# Mutating a nanobody against SpoVG

The starting design was a 122-residue nanobody (VHH) aimed at the bacterial septation protein SpoVG, and it had no reliably predicted way of sitting on that target. Every structure and binding outcome here came from computation, and nothing was measured.

Target sequence: MHITEVRITLRNDQKLRAFASITLDDCFVVRGLKVIEGSDRKMFVAMPSKKKTDGTYQDIAHPINNECRTILEDAVLTAYRKEKARQHSVVGSG

Starting nanobody: QVQLVESGGGLVQAGGSLRLSCAASGSIAYILQMGWYRQAPGKQRELVAVIESDGSTNYADSVEGRSTISSDNAKNTVYLQLSSLKPEDTAVYYCNANLVTDSDRMRLHNYWGQGTQVTVSS

Predicted structure:
């Protein structure tokens, strides 16, 4: 399994820093991932969830082994840092 | 693990006001949503109000205009202010939270409190 694209939509929330989508093997998209600053101030990636009719959330998809978890999280956080740096470069250089 | 503890329920006269509190305790990495649901005898549990991590709120039609949900994120606590209370508001009010624990940061978990009784007399 290869992550062939990551798309980042930045947010100016204190804790929810971005939404993300990933493309697997150029053929499958997973949307609704979140880049979150945890209570320990470390960044992590939360998996997509679905809002049920009762208003609560249900997990949709998640990695089932550590190798997959690491690949997915590293790819998303790398893309997040790139996008954040790109935004700062555009604004700060003006 | 994570526990939700409600407080502020009780007996109130119609037209009165009440403030419910719910504190989430435990090793919590992130709270996506907290909110209040209620269940009257013989009825299904229904949404009352929710507040998302970005501060956006959603209210049931039956309480919109006379309720306010707010949060104190430093305390992992959500508040529900109900005013102009009616006998129809009589129910057990449950706190609900969708959150990520420090021990399992990849998955969203759902927790419910044990409920607090609100009784509105005519």

Numbering runs sequentially along each chain, with no antibody scheme applied. Each round put one nanobody mutation into the current lead, meaning the best design so far, and compared the two.

## Positions 105 and 107 in CDR3, and 58 in CDR2

Round 1 was R105G, which the model said weakened the interface. Glycine removed a long, positive side chain from CDR3 and probably loosened the loop. Neither version docked convincingly, so there were no contacts to explain the difference, and the starting design remained the lead.

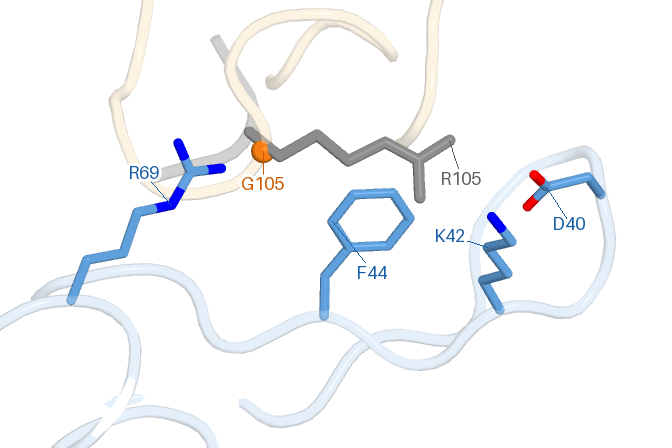
R105G near the target's D40, K42, F44 and R69, with the old side chain in gray, the new one in orange and target residues in blue. The close-ups each come from a single predicted structure, whose polar contacts are dashed; the text follows the consensus of the predictions, so the two can differ.

So here's the deal with N58R in round 2: it was predicted to bind better, and it became the current lead. The nanobody now settled into a definite pose. Oddly, the only thing this CDR2 arginine came close to was the target's K51, another positive charge, so its contacts didn't account for the gain.

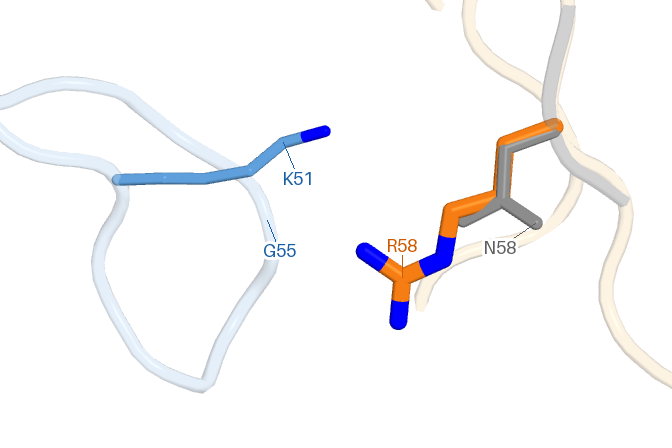
N58R near the target's K51 and G55, with the old binder laid onto the new pose.

Upon R107D in round 3, the modelled complex formed far less readily. The CDR3 arginine had rested against the target's D59 and H62, and with aspartate there was no trustworthy pose. A negative charge beside D59 would probably be repelled, so R107 stayed.

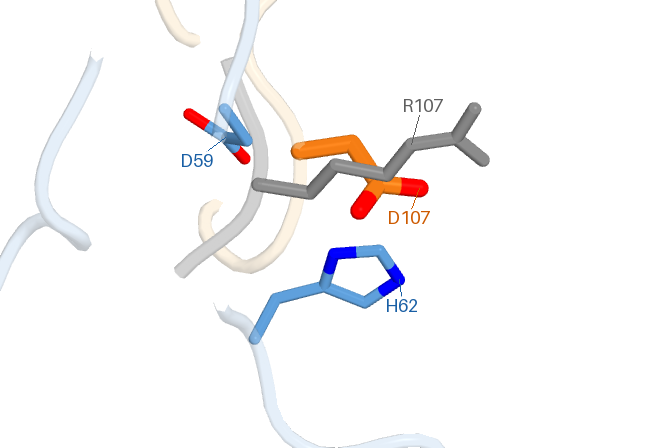
R107D beside the target's D59 and H62.

Once R107Y was in the sequence in round 4, predicted affinity was lower. Tyrosine kept the H62 contact, leaned on the target's helix residue R69, and hydrogen-bonded to both R69 and the backbone of P63. But it no longer touched D59. I inferred that a positive side chain near that acid was worth more than the new hydrogen bonds.

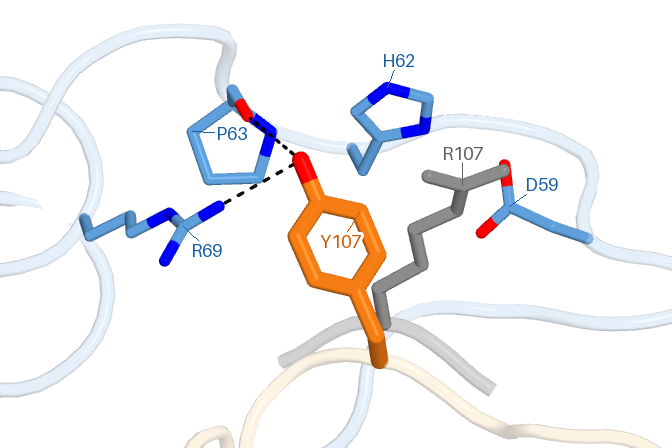
R107Y among the target's D59, H62, P63 and R69.

Given R105Y in round 5, computed binding dropped. In the current lead, R105 formed a salt bridge with the target's D40 and lay against F44. Tyrosine held on to F44 but traded D40 for packing and a hydrogen bond with E73, while the nanobody's I28 lost its backbone hydrogen bond to the target's S39. As with glycine, removing the positive charge was a plausible cause.

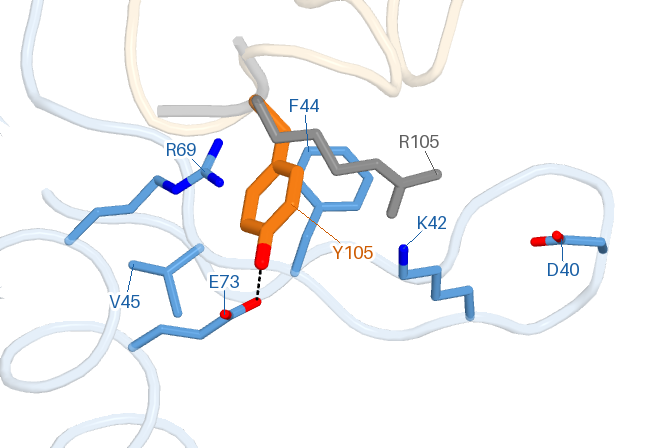
R105Y with the target's D40, F44 and E73 among the surrounding residues.

Round 6 tried R58Y, and the model said it weakened the interface. Tyrosine removed the like-charge pairing with the target's K51, which sounded helpful, yet the nanobody no longer had a dependable pose. The contacts gave no reason why, and the lead still carried N58R alone.

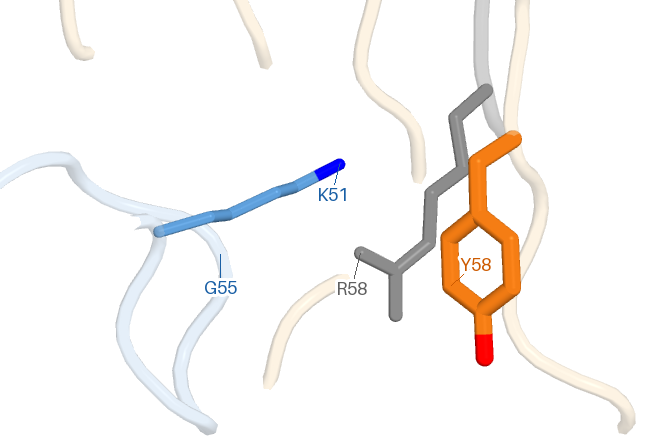
R58Y near the target's K51 and G55.

## CDR1 and CDR3 around the target's I36 and F44

The Y30T variant of round 7 was predicted to bind worse. This CDR1 tyrosine had touched the target's K15 and I36, whereas the smaller threonine reached only I36, and the pose shifted. The nanobody's S53 and D54 picked up contacts with the target's R11, D13 and K15. Meanwhile its I28, L32 and Q33 lost their contacts with the target's S39, Y57 and G55 backbone, respectively. The new arrangement apparently didn't repay those losses, and Y30 stayed.

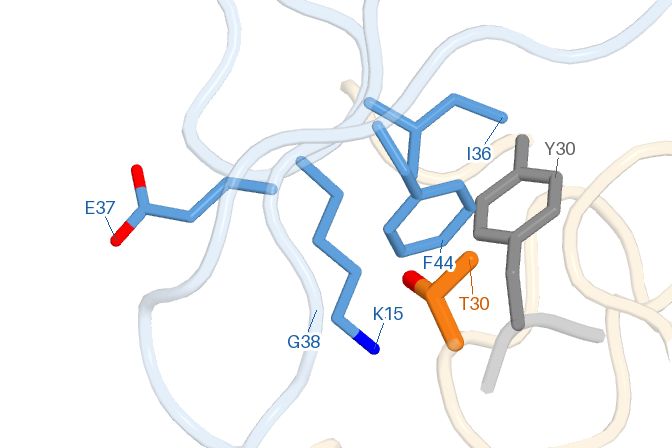
Y30T near the target's K15, I36 and F44.

Upon V100W in round 8, the modelled complex formed far more readily. Valine at this CDR3 position had touched only the target's F44, while tryptophan spread across I36, F44 and A46. Those strand residues make a nonpolar patch, and the broad indole ring probably buried much more of it than valine could. The current lead became N58R+V100W.

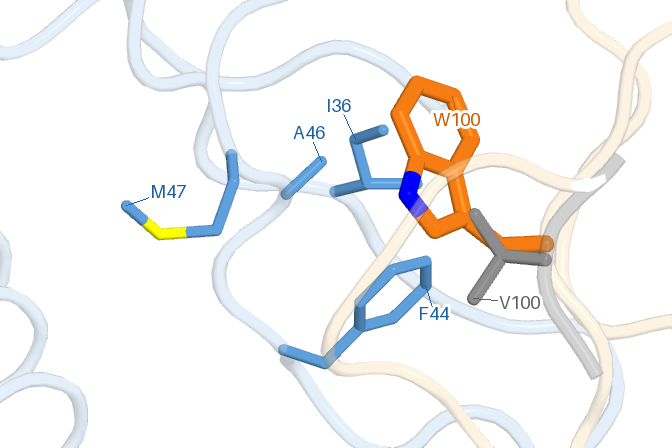
V100W beside the target's I36, F44, A46 and M47.

## Positions 107, 58, 105 and 108 along the binding face

With R107K in the sequence in round 9, expected affinity was essentially unchanged. Lysine sat against the target's D59 and H62 just as arginine had. Alongside the aspartate and tyrosine results, that suggested a need for a long, positive side chain, with either kind serving. The lead kept its arginine.

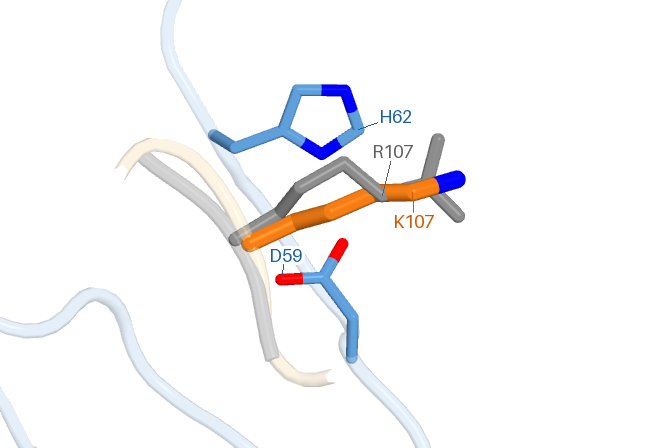
R107K beside the target's D59 and H62.

Predicted binding stayed about level given R58K in round 10, so R58 was retained. Arginine had been near the target's K51, while lysine made no consistent contact at all. Both positive residues held up where asparagine and tyrosine had fared worse, which hinted at an effect of charge without revealing a partner on the target.

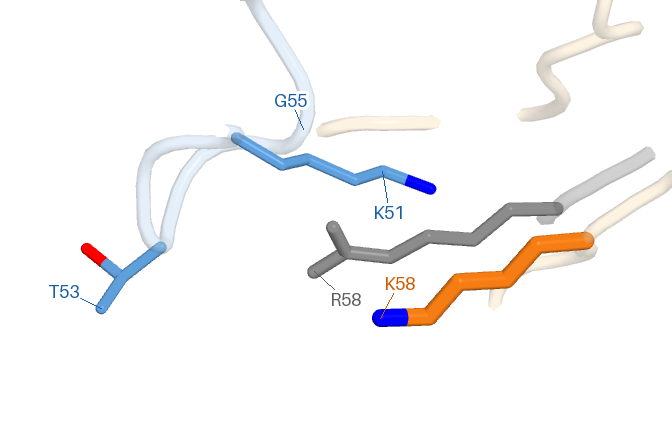
R58K near the target's K51, T53 and G55.

In round 11, the model said R105K left the interface about as strong, and the lead didn't change. Lysine still lay against the target's F44 but lacked the salt bridge to D40. That particular bond therefore looked dispensable, at least when the side chain remained long and positive.

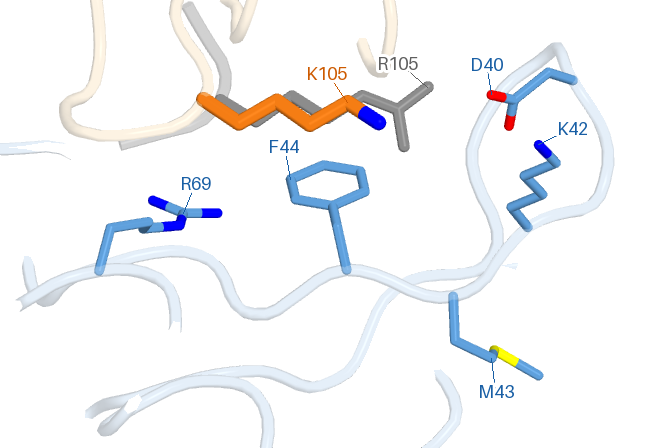
R105K near the target's D40, K42 and F44.

Here's the deal with L108K in round 12: it was predicted to bind far worse. This CDR3 leucine had nestled against the target's S49 and Y57, and with lysine no credible pose remained. The likely problem was forcing a charged group, which prefers water, into a spot suited to nonpolar packing. L108 was kept.

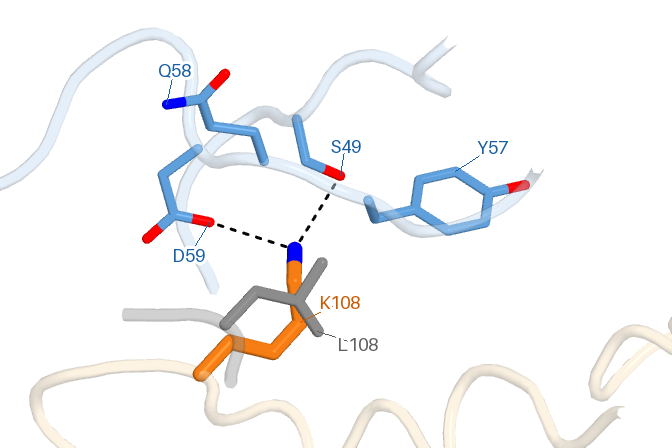
L108K near the target's S49, Y57, Q58 and D59.

## The side of the interface near the target's S39 and F44

Upon Y30V in round 13, the modelled complex formed about as readily. Valine gave up tyrosine's contacts with the target's K15 and I36 and touched F44 instead. Elsewhere, the nanobody's R58 left the target's K51 and hydrogen-bonded to the T53 backbone, and its M106 gained the target's V45. Its I28 lost the bond to S39, and its W112 lost contact with T56.

The lead kept Y30, although the ring was evidently replaceable. Valine may have fared better than the similarly sized threonine because it is nonpolar, but it was also tested with W100 present, so the comparison wasn't clean.

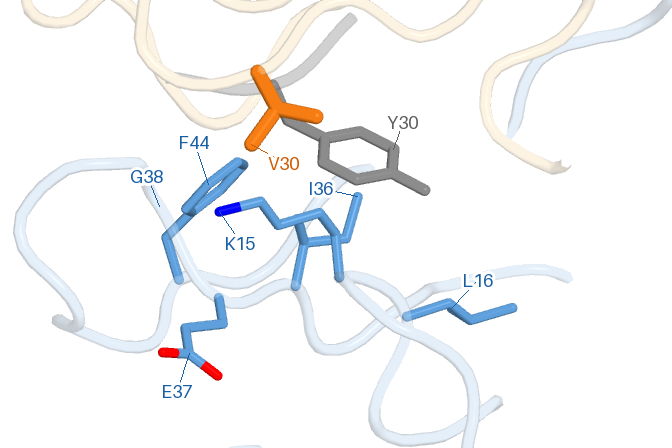
Y30V near the target's K15, I36 and F44.

Once R105W went in for round 14, computed affinity was lower, and R105 stayed. Tryptophan kept the contact with the target's F44 but not the D40 salt bridge, and the nanobody's I28 and A29 both lost backbone hydrogen bonds to the target's S39. Lysine had managed without that salt bridge, so the likelier culprits were the missing charge or a bulky ring disturbing CDR1.

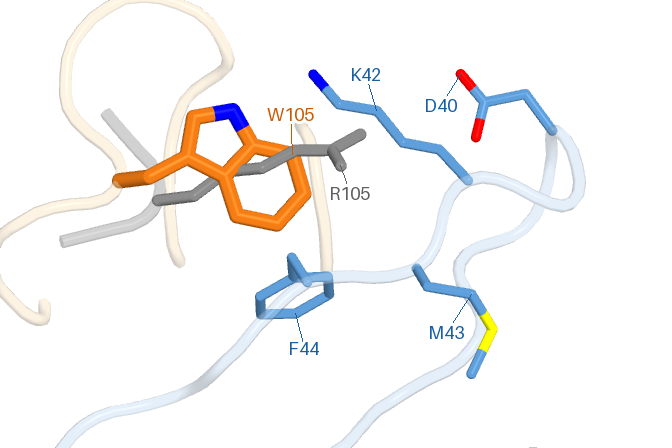
R105W near the target's D40, K42, M43 and F44.

## Position 101 in CDR3 and position 52 in CDR2

Given T101P in round 15, predicted binding rose, and the current lead became N58R+V100W+T101P. Neither threonine nor proline made a lasting contact with the target, though the nanobody's M106 gained packing against the target's V45. Proline restricts the backbone, so it may have held CDR3 in a suitable shape. That was only a guess, since the same V45 contact had appeared with Y30V without a net gain.

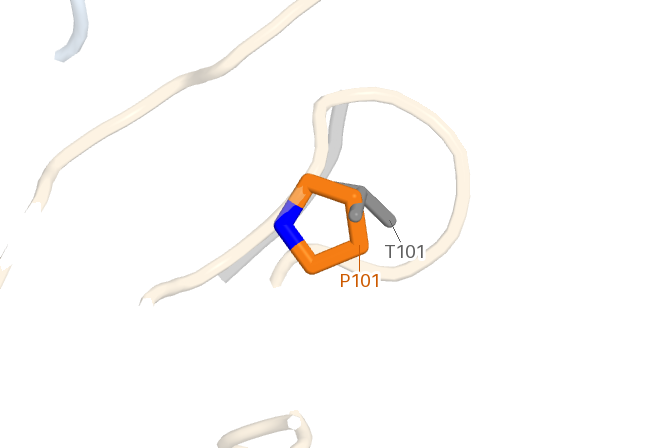
T101P, with no target residue close enough to be drawn.

Round 16 was E52Q, which the model said left the interface about as strong. The CDR2 glutamate had made a salt bridge with the target's K51 and a hydrogen bond to Y57, and glutamine kept only the latter. The charge pair apparently added little, perhaps because water competed for it. E52 stayed.

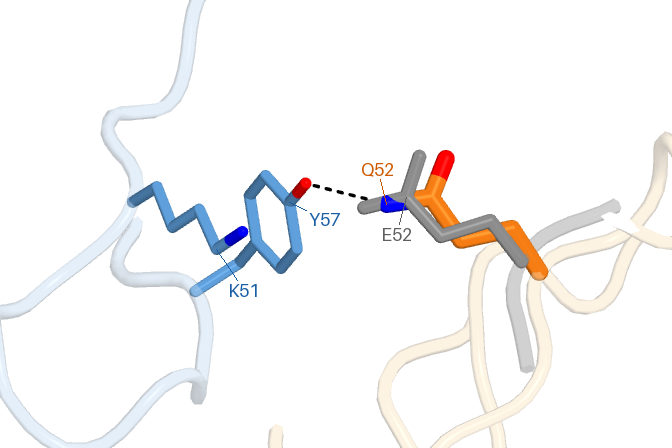
E52Q beside the target's K51 and Y57.

## What SpoVG wants from a binder

The best design overall was N58R+V100W+T101P, which had a confidently modelled interface and was predicted to bind far better than the start.

Final nanobody: QVQLVESGGGLVQAGGSLRLSCAASGSIAYILQMGWYRQAPGKQRELVAVIESDGSTRYADSVEGRSTISSDNAKNTVYLQLSSLKPEDTAVYYCNANLWPDSDRMRLHNYWGQGTQVTVSS

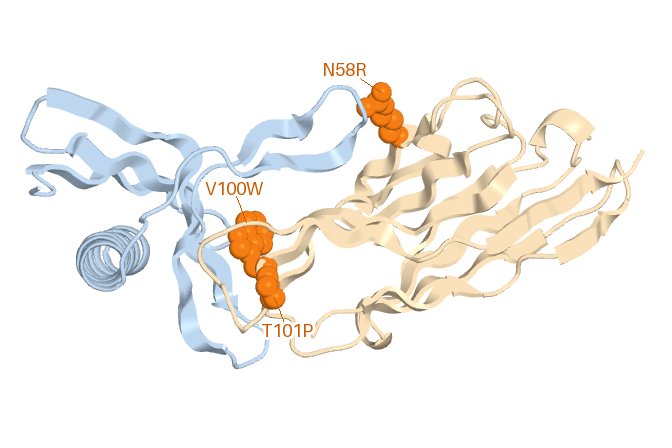
The whole final complex, with the target in pale blue, the binder in pale orange and the side chains that differ from the start as orange spheres.

The predictions favored covering two patches on the target's strands. The one formed by I36, F44 and A46 suited a large aromatic at nanobody position 100, the biggest single gain. The other centered on the target's Y57, which was touched by the nanobody's L32, Q33, E52, N98 and L108. There the predictions favored keeping the nonpolar leucine at 108.

Several other contacts supported the model but were never tested by mutation. The nanobody's M106 lay against the target's V45, M47, P63, R69 and E73 and paired backbones with M47. Its I28 and A29 hydrogen-bonded to the target's S39, and its framework residues Y37 and W112 met the target's T56.

The predictions also favored arginine or lysine at nanobody positions 105 and 107, near the target's D40 and D59, and at 58 for reasons the contacts left unclear. Proline was preferred to threonine at 101. Position 30 accepted tyrosine or valine, and 52 accepted glutamate or glutamine.

The changes to avoid, going by the predictions, were above all aspartate at 107 and lysine at 108. Smaller setbacks came from glycine at 105, threonine at 30, and the aromatics tried at 58, 105 and 107, even when they brought new hydrogen bonds.